# A minibinder at the phenylalanine loop of a receiver protein

Let's begin with a phenylalanine. It sits on a loop of our target, a response regulator receiver protein from Calditrichota, right beside a second phenylalanine that opens a helix. Facing it is a 90-residue minibinder, which we follow through rounds of mutation, each made on the running best. Every structure and binding effect here is computed, not measured.

Here is the target: MASILFVDDDTQTLILAKLFMEKEGFIVHGCGDTQKARKVLEKNKIDLIITDVGLPGENGLQFYDWLQTQEAYKNIPVLFVSAHAVGFDEHLTKHRDRFIAKPLFFPDLISRLKKELNL

And here is the starting binder: DDEDDFDFIEEIVEDDEDDDDVKDDNEDDVFVFLRVLKRGIKRYEKWAKRRLKRGKHGSPEERRKLIKFIRELEEILRELDKEIEEHADD

Predicted structure:
């Protein structure tokens, strides 16, 4: 039973993610910003992080960079969700297979989660 | 109403109403939540149906996934409609 941290400022996306992913047996922690996401990481063991790139304030790519500085979190797999093609960012070039376009097709997302977690 | 999707929906509403700086300009939070969720699911169904049309040359597996997903969304919509109607009868 795997725990997912899903960071997205769109409440409808979080609601749908919980609905579809918990039906598949995942524990889903939904957060609207990275400050709340940090609190979740402090209180829970998270097996995979899904983060929207276009978060207000600290965006998902900046959050990822911070995760990489943390011994406790740097090995957690991260998937990025984006409504639009991100510009010419180093993260897109380096981690292109980890970007998933919105709108989310949850059956494909769930298949990807299972693959990432060897389920 | 005991151990079905309604328990899950109420749990989501409570999570969104975190005790931090709650603004209460809603007179019926559950009713508003259900309508908002219904609208989101309807948009998602429309998107999925368009994807099914565009992907008619795609793999049979992808088409089956889309059809199943659309059916699940329609089932959720039917459950939401029943809950919304029950609220309106109060």
């Amino acid at each position: 039973m795997a725990s997912i941290l899903f960071v997205d400022d769109d409440t409808q996306t979080l609601i749908l993610a919980k609905l579809f992913m918990e039906k598949e047996g995942f524990i889903v922690h939904g957060c609207g910003d990275t400050q709340k996401a940090r609190k979740v990481l402090e209180k829970n063991k998270i097996d995979l992080i899904i983060t929207d790139v276009g978060l207000p304030g600290e965006n998902g790519l900046q959050f990822y960079d911070w995760l990489q500085t943390q011994e406790a979190y740097k090995n957690i797999p991260v998937l990025f969700v984006s409504a639009h093609a991100v510009g010419f960012d180093e993260h897109l070039t380096k981690h292109r297979d980890r970007f998933i376009a919105k709108p989310l097709f949850f059956p494909d997302l769930i298949s990807r989660l299972k693959k990432e977690l060897n389920l | 109403d005991d151990e079905d999707d309604f328990d899950f929906i109420e749990e989501i509403v409570e999570d969104d109403e975190d005790d931090d700086d709650v603004k209460d300009d809603n007179e019926d939070d559950v009713f508003v939540f259900l309508r908002v969720l219904k609208r989101g699911i309807k948009r998602y169904e429309k998107w999925a149906k368009r994807r099914l049309k565009r992907g008619k040359h795609g793999s049979p597996e992808e088409r089956r996934k889309l059809i199943k997903f659309i059916r699940e969304l329609e089932e959720i919509l039917r459950e939401l409609d029943k809950e919304i109607e029950e609220h309106a009868d109060d």

Our loop residue is the target's Phe105. The binder surrounds it with Trp47 and Arg51 from helix 2, and Lys65, Leu66 and Phe69 from helix 3. Next door, a target helix presents Gln12, Ile15, Leu16 and Phe20.

## The loop and its neighboring helix

Round one brings Trp47Val, Glu62Asn and Lys65Glu. Trp47 lies against the target's Pro103 and Phe105, Glu62 sits near its Asp108, and Lys65 touches Phe105 while forming a salt bridge with that aspartate. Predicted affinity decreases relative to the running best, and no reliable bound arrangement emerges. Losing a ring and facing Asp108 with a new acid could both contribute.

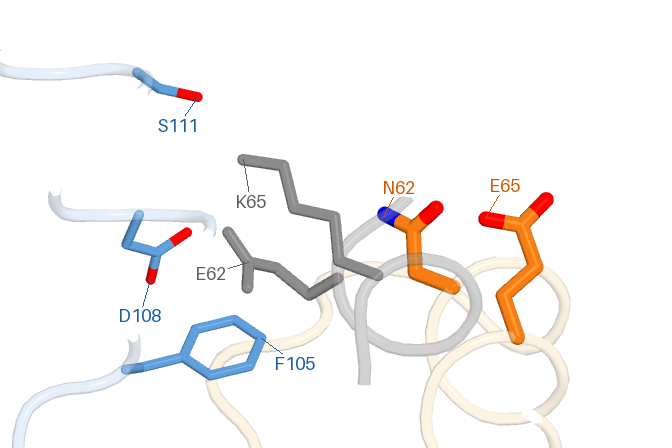
Lys65Glu and Glu62Asn, overlaid on the earlier pose near target Phe105, Asp108 and Ser111, with old side chains gray, new ones orange and target residues blue. Each close-up shows one of several predicted models, with close polar atoms joined by dashes; the text goes by what most predictions agree on, which may be fewer bonds.

Round two tries Phe8Val in helix 1, with Gly40Leu and Arg51Lys in helix 2. Phe8 grazes target Ile15, Gly40 grazes Gln12, and Arg51 engages Phe105 and Asp108. The result is likely a better binder, by prediction, and we carry it forward. The binder shifts, positions 8 and 51 make no lasting contact, and Leu40 settles against target Gln12 and Leu16. Leucine plausibly fills space that glycine leaves empty, though its effect isn't isolated.

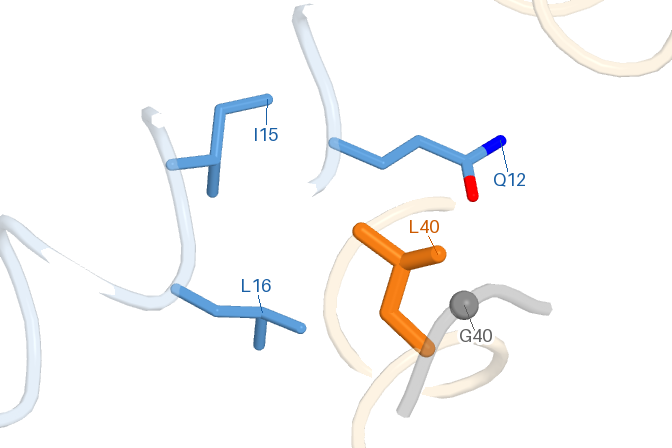
Gly40Leu beside target Gln12, Ile15 and Leu16.

Round three combines Phe6Arg, away from the interface, with Leu73Glu and Ile76Glu, where both original helix 3 residues rest on target Phe20. We enter this as a large predicted regression, with no dependable pose. Putting carboxylates against a phenyl ring probably costs them their water and offers little back.

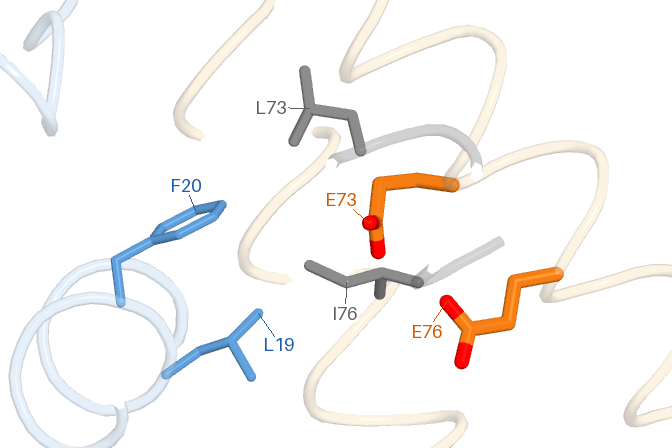
Ile76Glu and Leu73Glu, overlaid on the earlier pose near target Leu19 and Phe20.

## Helix 1 and the margins

Round four is a lone mutation, Asp16Met, at a helix 1 position with no regular target partner. With it in place, the binder is predicted to outperform the running best, so we keep it. Met16 has no partner either. Elsewhere, binder Tyr44 gains contact with target Phe20 and a hydrogen bond to the Phe106 backbone, and binder Lys65 reaches target Pro107. The effect seems indirect, and the contacts don't reveal its route.

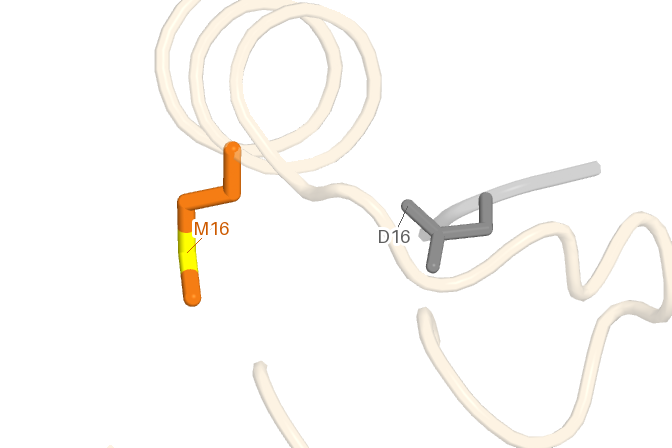
Asp16Met, with the old binder overlaid on the new pose and no target residue near enough to draw.

Round five makes Ile12Val, Lys53Arg and Leu66Ile. Of the original residues, only Leu66 holds a contact, with target Phe105. The set is predicted to be neutral for binding, and we leave it behind. Ile66 still meets Phe105, as we might expect of leucine's isomer, although binder Tyr44 loses its newly gained contacts.

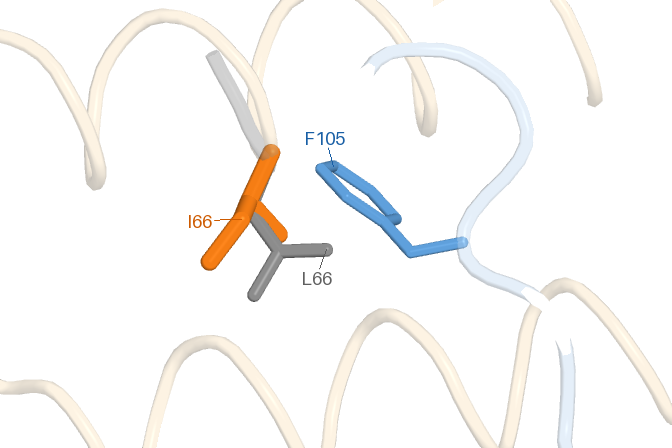
Leu66Ile against target Phe105.

Round six takes Asp4Arg, Ile12Val and Val36Asn, all at positions currently without a stable contact. Computed affinity falls below the running best. The binder moves, bringing Val12 onto target Ile15 and Asn36 onto Gln12, while its Leu40 loses Ile15 and its Tyr44 again sheds those recent contacts. The repositioning may be the cost, but we can't assign it to one mutation.

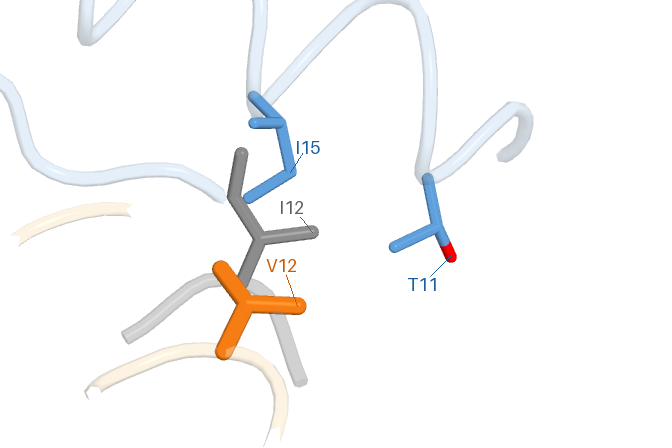
Ile12Val near target Thr11 and Ile15, with the old binder overlaid on the new pose.

## Along the face of helix 2

Round seven introduces Tyr44Trp, Trp47Met and Lys65Trp. Tyr44 touches target Phe20 and Phe106 and hydrogen-bonds to the backbone of Leu104 and Phe106. Trp47 covers the target's Pro103 and Phe105, and Lys65 meets its Phe105, Pro107 and Asp108. The prediction is a much poorer binder, with no convincing placement. Tryptophan cannot reproduce tyrosine's hydroxyl or lysine's charge, and methionine has no ring, so any of these could matter.

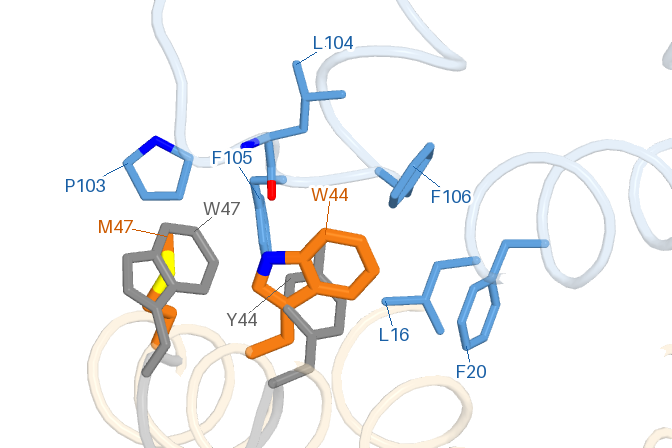
Tyr44Trp and Trp47Met among target Leu16, Phe20, Pro103, Leu104, Phe105 and Phe106.

Round eight gives us Asp15Gln, Leu40Thr and Arg43Leu. Asp15 has no firm partner, Leu40 lies on target Gln12 and Ile15, and Arg43 brushes Gln12. This goes down as a steep computed regression from the running best. In a shifted pose, Thr40 retains only Gln12, and binder Tyr44 loses target Phe20 and its bond to Phe106. Threonine may be too short and polar for this patch.

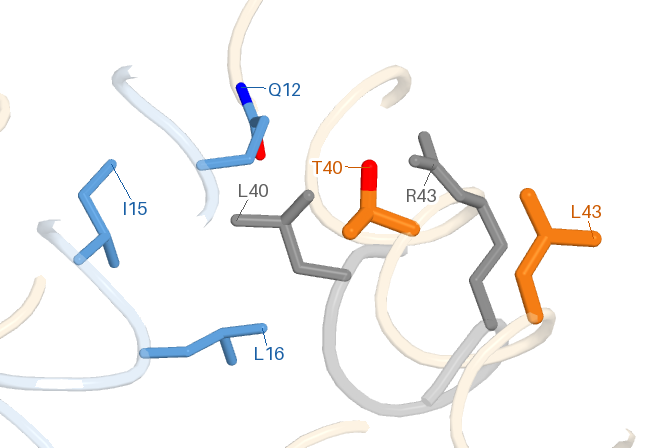
Leu40Thr and Arg43Leu beside target Gln12, Ile15 and Leu16.

Round nine tests Asp5Gln, Asp15Leu and Arg43Tyr. Neither aspartate holds on to the target, and Arg43 only skims its Gln12. So mutated, the binder is predicted to underperform the running best by a wide margin. It shifts, with Gln5 on target Lys23 and Leu15 just reaching Lys18. Tyr44 loses its bond to target Phe106, and Lys65 leaves Pro107, but these modest changes don't explain so large a drop.

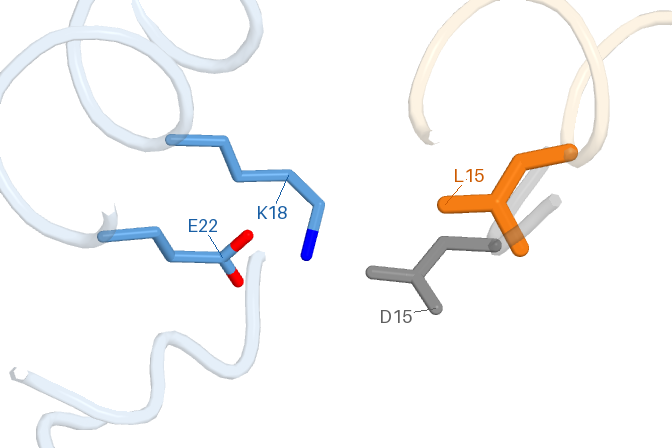
Asp15Leu near target Lys18 and Glu22.

## Around the target's aromatic rings

Round ten applies Arg43His, Tyr44Met and Phe69Lys. Arg43 skims target Gln12, Tyr44 links Phe20 to the loop backbone, and Phe69 nestles among the target's Phe20, Phe105 and Pro107. The combination is predicted to be highly detrimental, and no trustworthy complex results. Likely reasons are the missing tyrosine hydroxyl and a charge pushed among nonpolar rings.

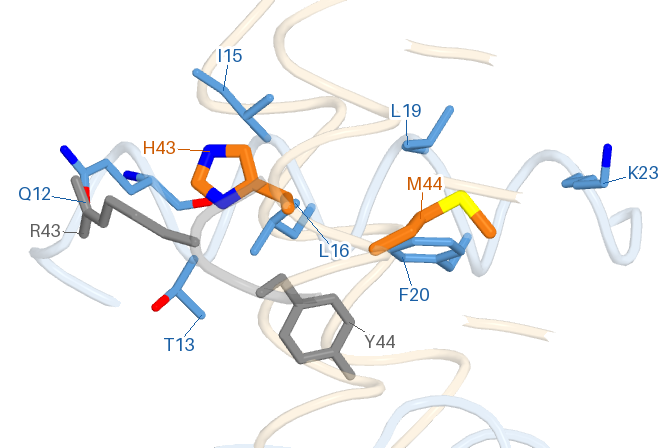
Tyr44Met and Arg43His, overlaid on the earlier pose near target Gln12, Thr13, Ile15, Leu16, Leu19, Phe20 and Lys23.

Round eleven makes Asp5Gln, Ile12Tyr and Ile76Phe. Only Ile76 starts with a consistent partner, target Phe20. Predicted affinity is roughly maintained, and the running best stays. The pose adjusts and Phe76 lands on target Leu19, apparently trading one hydrophobic contact for another.

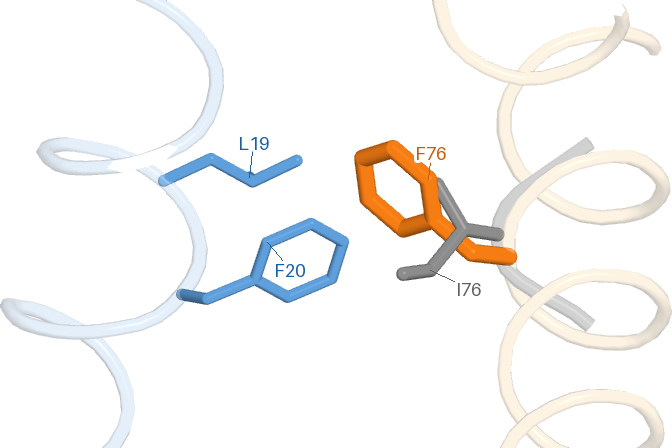
Ile76Phe beside target Leu19 and Phe20.

Round twelve brings Asp4Arg, Trp47Phe and Leu66Ile. Asp4 is off the interface, Trp47 covers target Pro103 and Phe105, and Leu66 also touches Phe105. This is expected to be a better binder, and all three mutations carry forward. Phe47 keeps tryptophan's partners and adds target Leu104, and Ile66 stays on Phe105, though Ile76 leaves Phe20. The smaller ring may fit the loop more closely, but it isn't tested alone.

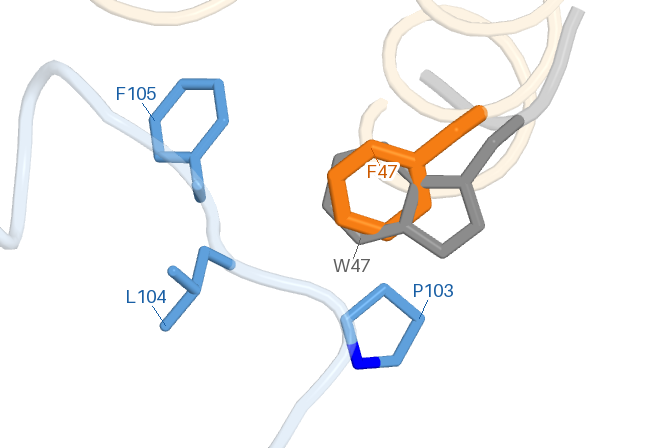
Trp47Phe against target Pro103, Leu104 and Phe105.

## The charged rim and the hydrophobic center

Round thirteen tries Ile12Val, Phe33Ala and Glu83Leu. Ile12 now rests on target Leu19, Phe33 grazes Ile15, and Glu83 has no settled contact. We log essentially no predicted change and keep the running best. Val12 touches target Lys18 and Leu19, while Ala33 and Leu83 engage nothing, suggesting that the ring at binder position 33 contributes little.

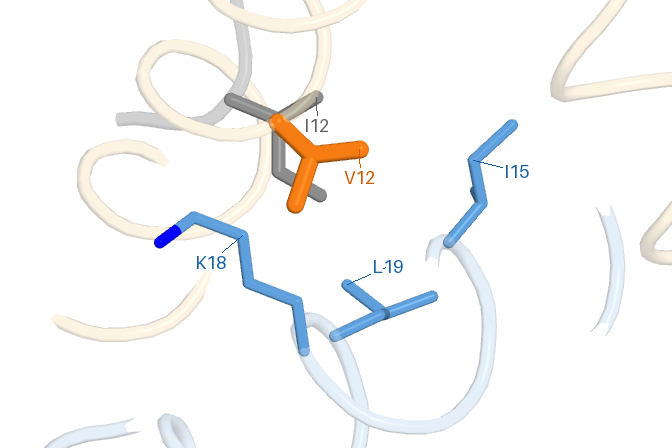
Ile12Val near target Ile15, Lys18 and Leu19.

Round fourteen combines Asp5Gly, Glu11Ile and Phe47Ile. Asp5 now forms a salt bridge with target Lys23, Glu11 sits near the like-charged Glu22, and Phe47 spans the loop. With these in place, the modelled binder falls far short of the running best. Gly5 and Ile11 scarcely reach the target, Ile47 loses the loop, and binder Leu40 and Tyr44 lose some packing. A new salt bridge from Lys51 to target Asp108 apparently cannot compensate.

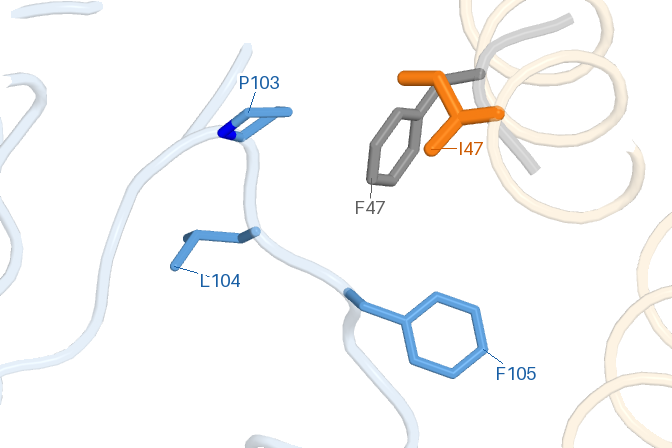
Phe47Ile beside target Pro103, Leu104 and Phe105.

Round fifteen introduces Leu40Met, Ile41Asp and Glu72Asp. Leu40 covers target Gln12, Ile15 and Leu16, Ile41 lightly touches Leu16, Leu19 and Phe20, and Glu72 brushes Lys23. These mutations are predicted to harm binding severely, leaving no well-defined pose. One suspect is Asp41, a charge next to a hydrophobic surface, though the flexible Met40 may also contribute.

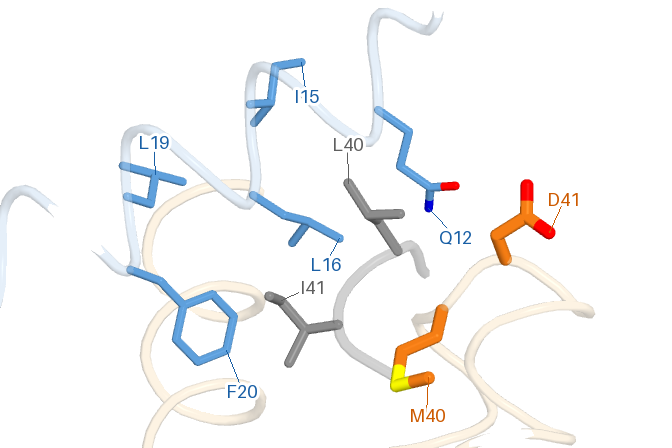
Leu40Met and Ile41Asp near target Gln12, Ile15, Leu16, Leu19 and Phe20.

Round sixteen makes Leu40Ile, Tyr44Trp and Phe69Ile. Leu40 holds that same patch. Tyr44 touches target Leu16, Phe20 and Phe106 while making its backbone bonds, and Phe69 meets Phe20, Phe105 and Pro107. Against the running best, predicted affinity decreases sharply, and the binder finds no clear seat. All three replacements are hydrophobic, so shape and hydrogen bonding probably matter too.

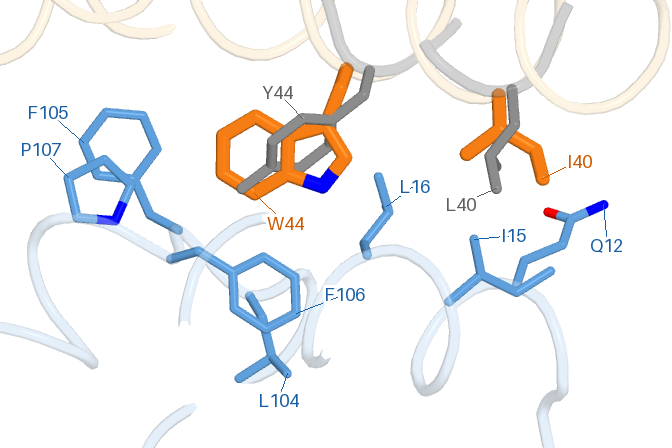
Tyr44Trp and Leu40Ile among target Gln12, Ile15, Leu16, Leu104, Phe105, Phe106 and Pro107.

Round seventeen tests Glu11Arg, Leu40Ala and Glu72Thr. Glu11 neighbors target Glu22, Leu40 covers Gln12, Ile15 and Leu16, and Glu72 grazes Lys23. By prediction, this is a far poorer binder. Arg11 and Thr72 make only glancing contact, and Ala40 keeps just Gln12. As with threonine, a short side chain seems to leave the hydrophobic patch uncovered.

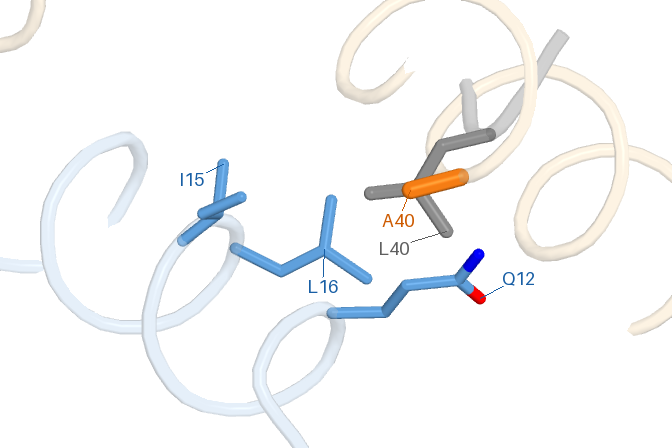
Leu40Ala beside target Gln12, Ile15 and Leu16.

## The whole interface

The overall best comes from round twelve and is predicted to bind far better than the start. It carries Asp4Arg, Phe8Val, Asp16Met, Gly40Leu, Trp47Phe, Arg51Lys and Leu66Ile.

Here is its sequence: DDERDFDVIEEIVEDMEDDDDVKDDNEDDVFVFLRVLKRLIKRYEKFAKRKLKRGKHGSPEERRKIIKFIRELEEILRELDKEIEEHADD

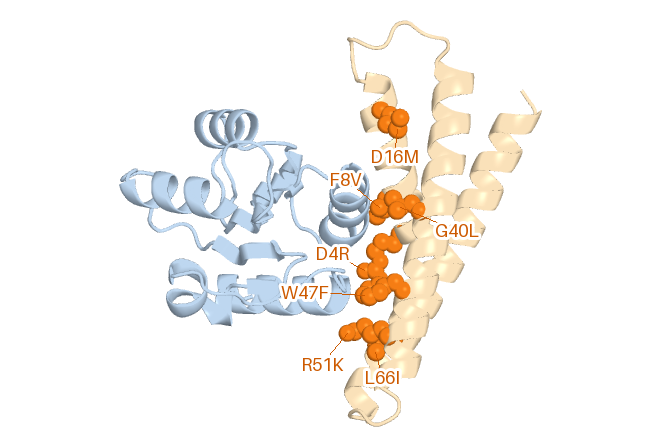
The final complex, with the target pale blue, the binder pale orange and side chains that differ from the start as orange spheres.

So what does this target want? Most mutations travel in groups, so our answer is an inference. At the center, the predictions favor three binder aromatics: tyrosine at 44, hydrogen-bonding to the backbone of target Leu104 and Phe106, phenylalanine at 47 across the loop, and phenylalanine at 69 between target Phe20 and Phe105. Around them, they favor leucine at 40 over target Ile15 and Leu16, and aliphatic side chains at 66 and 73.

At the rim, the favored design pairs its Lys65, Asp5 and Asp15 with the target's Asp108, Lys23 and Lys18, respectively. Methionine is preferred to aspartate at binder position 16, even without a direct contact, while positions 12 and 33 look more forgiving.

The predictions disfavor designs that put charges at binder positions 41, 69, 73 or 76, shorten the side chain at 40, or remove the ring at 47. They also disfavor every design tried that replaces Tyr44, even with a bigger ring.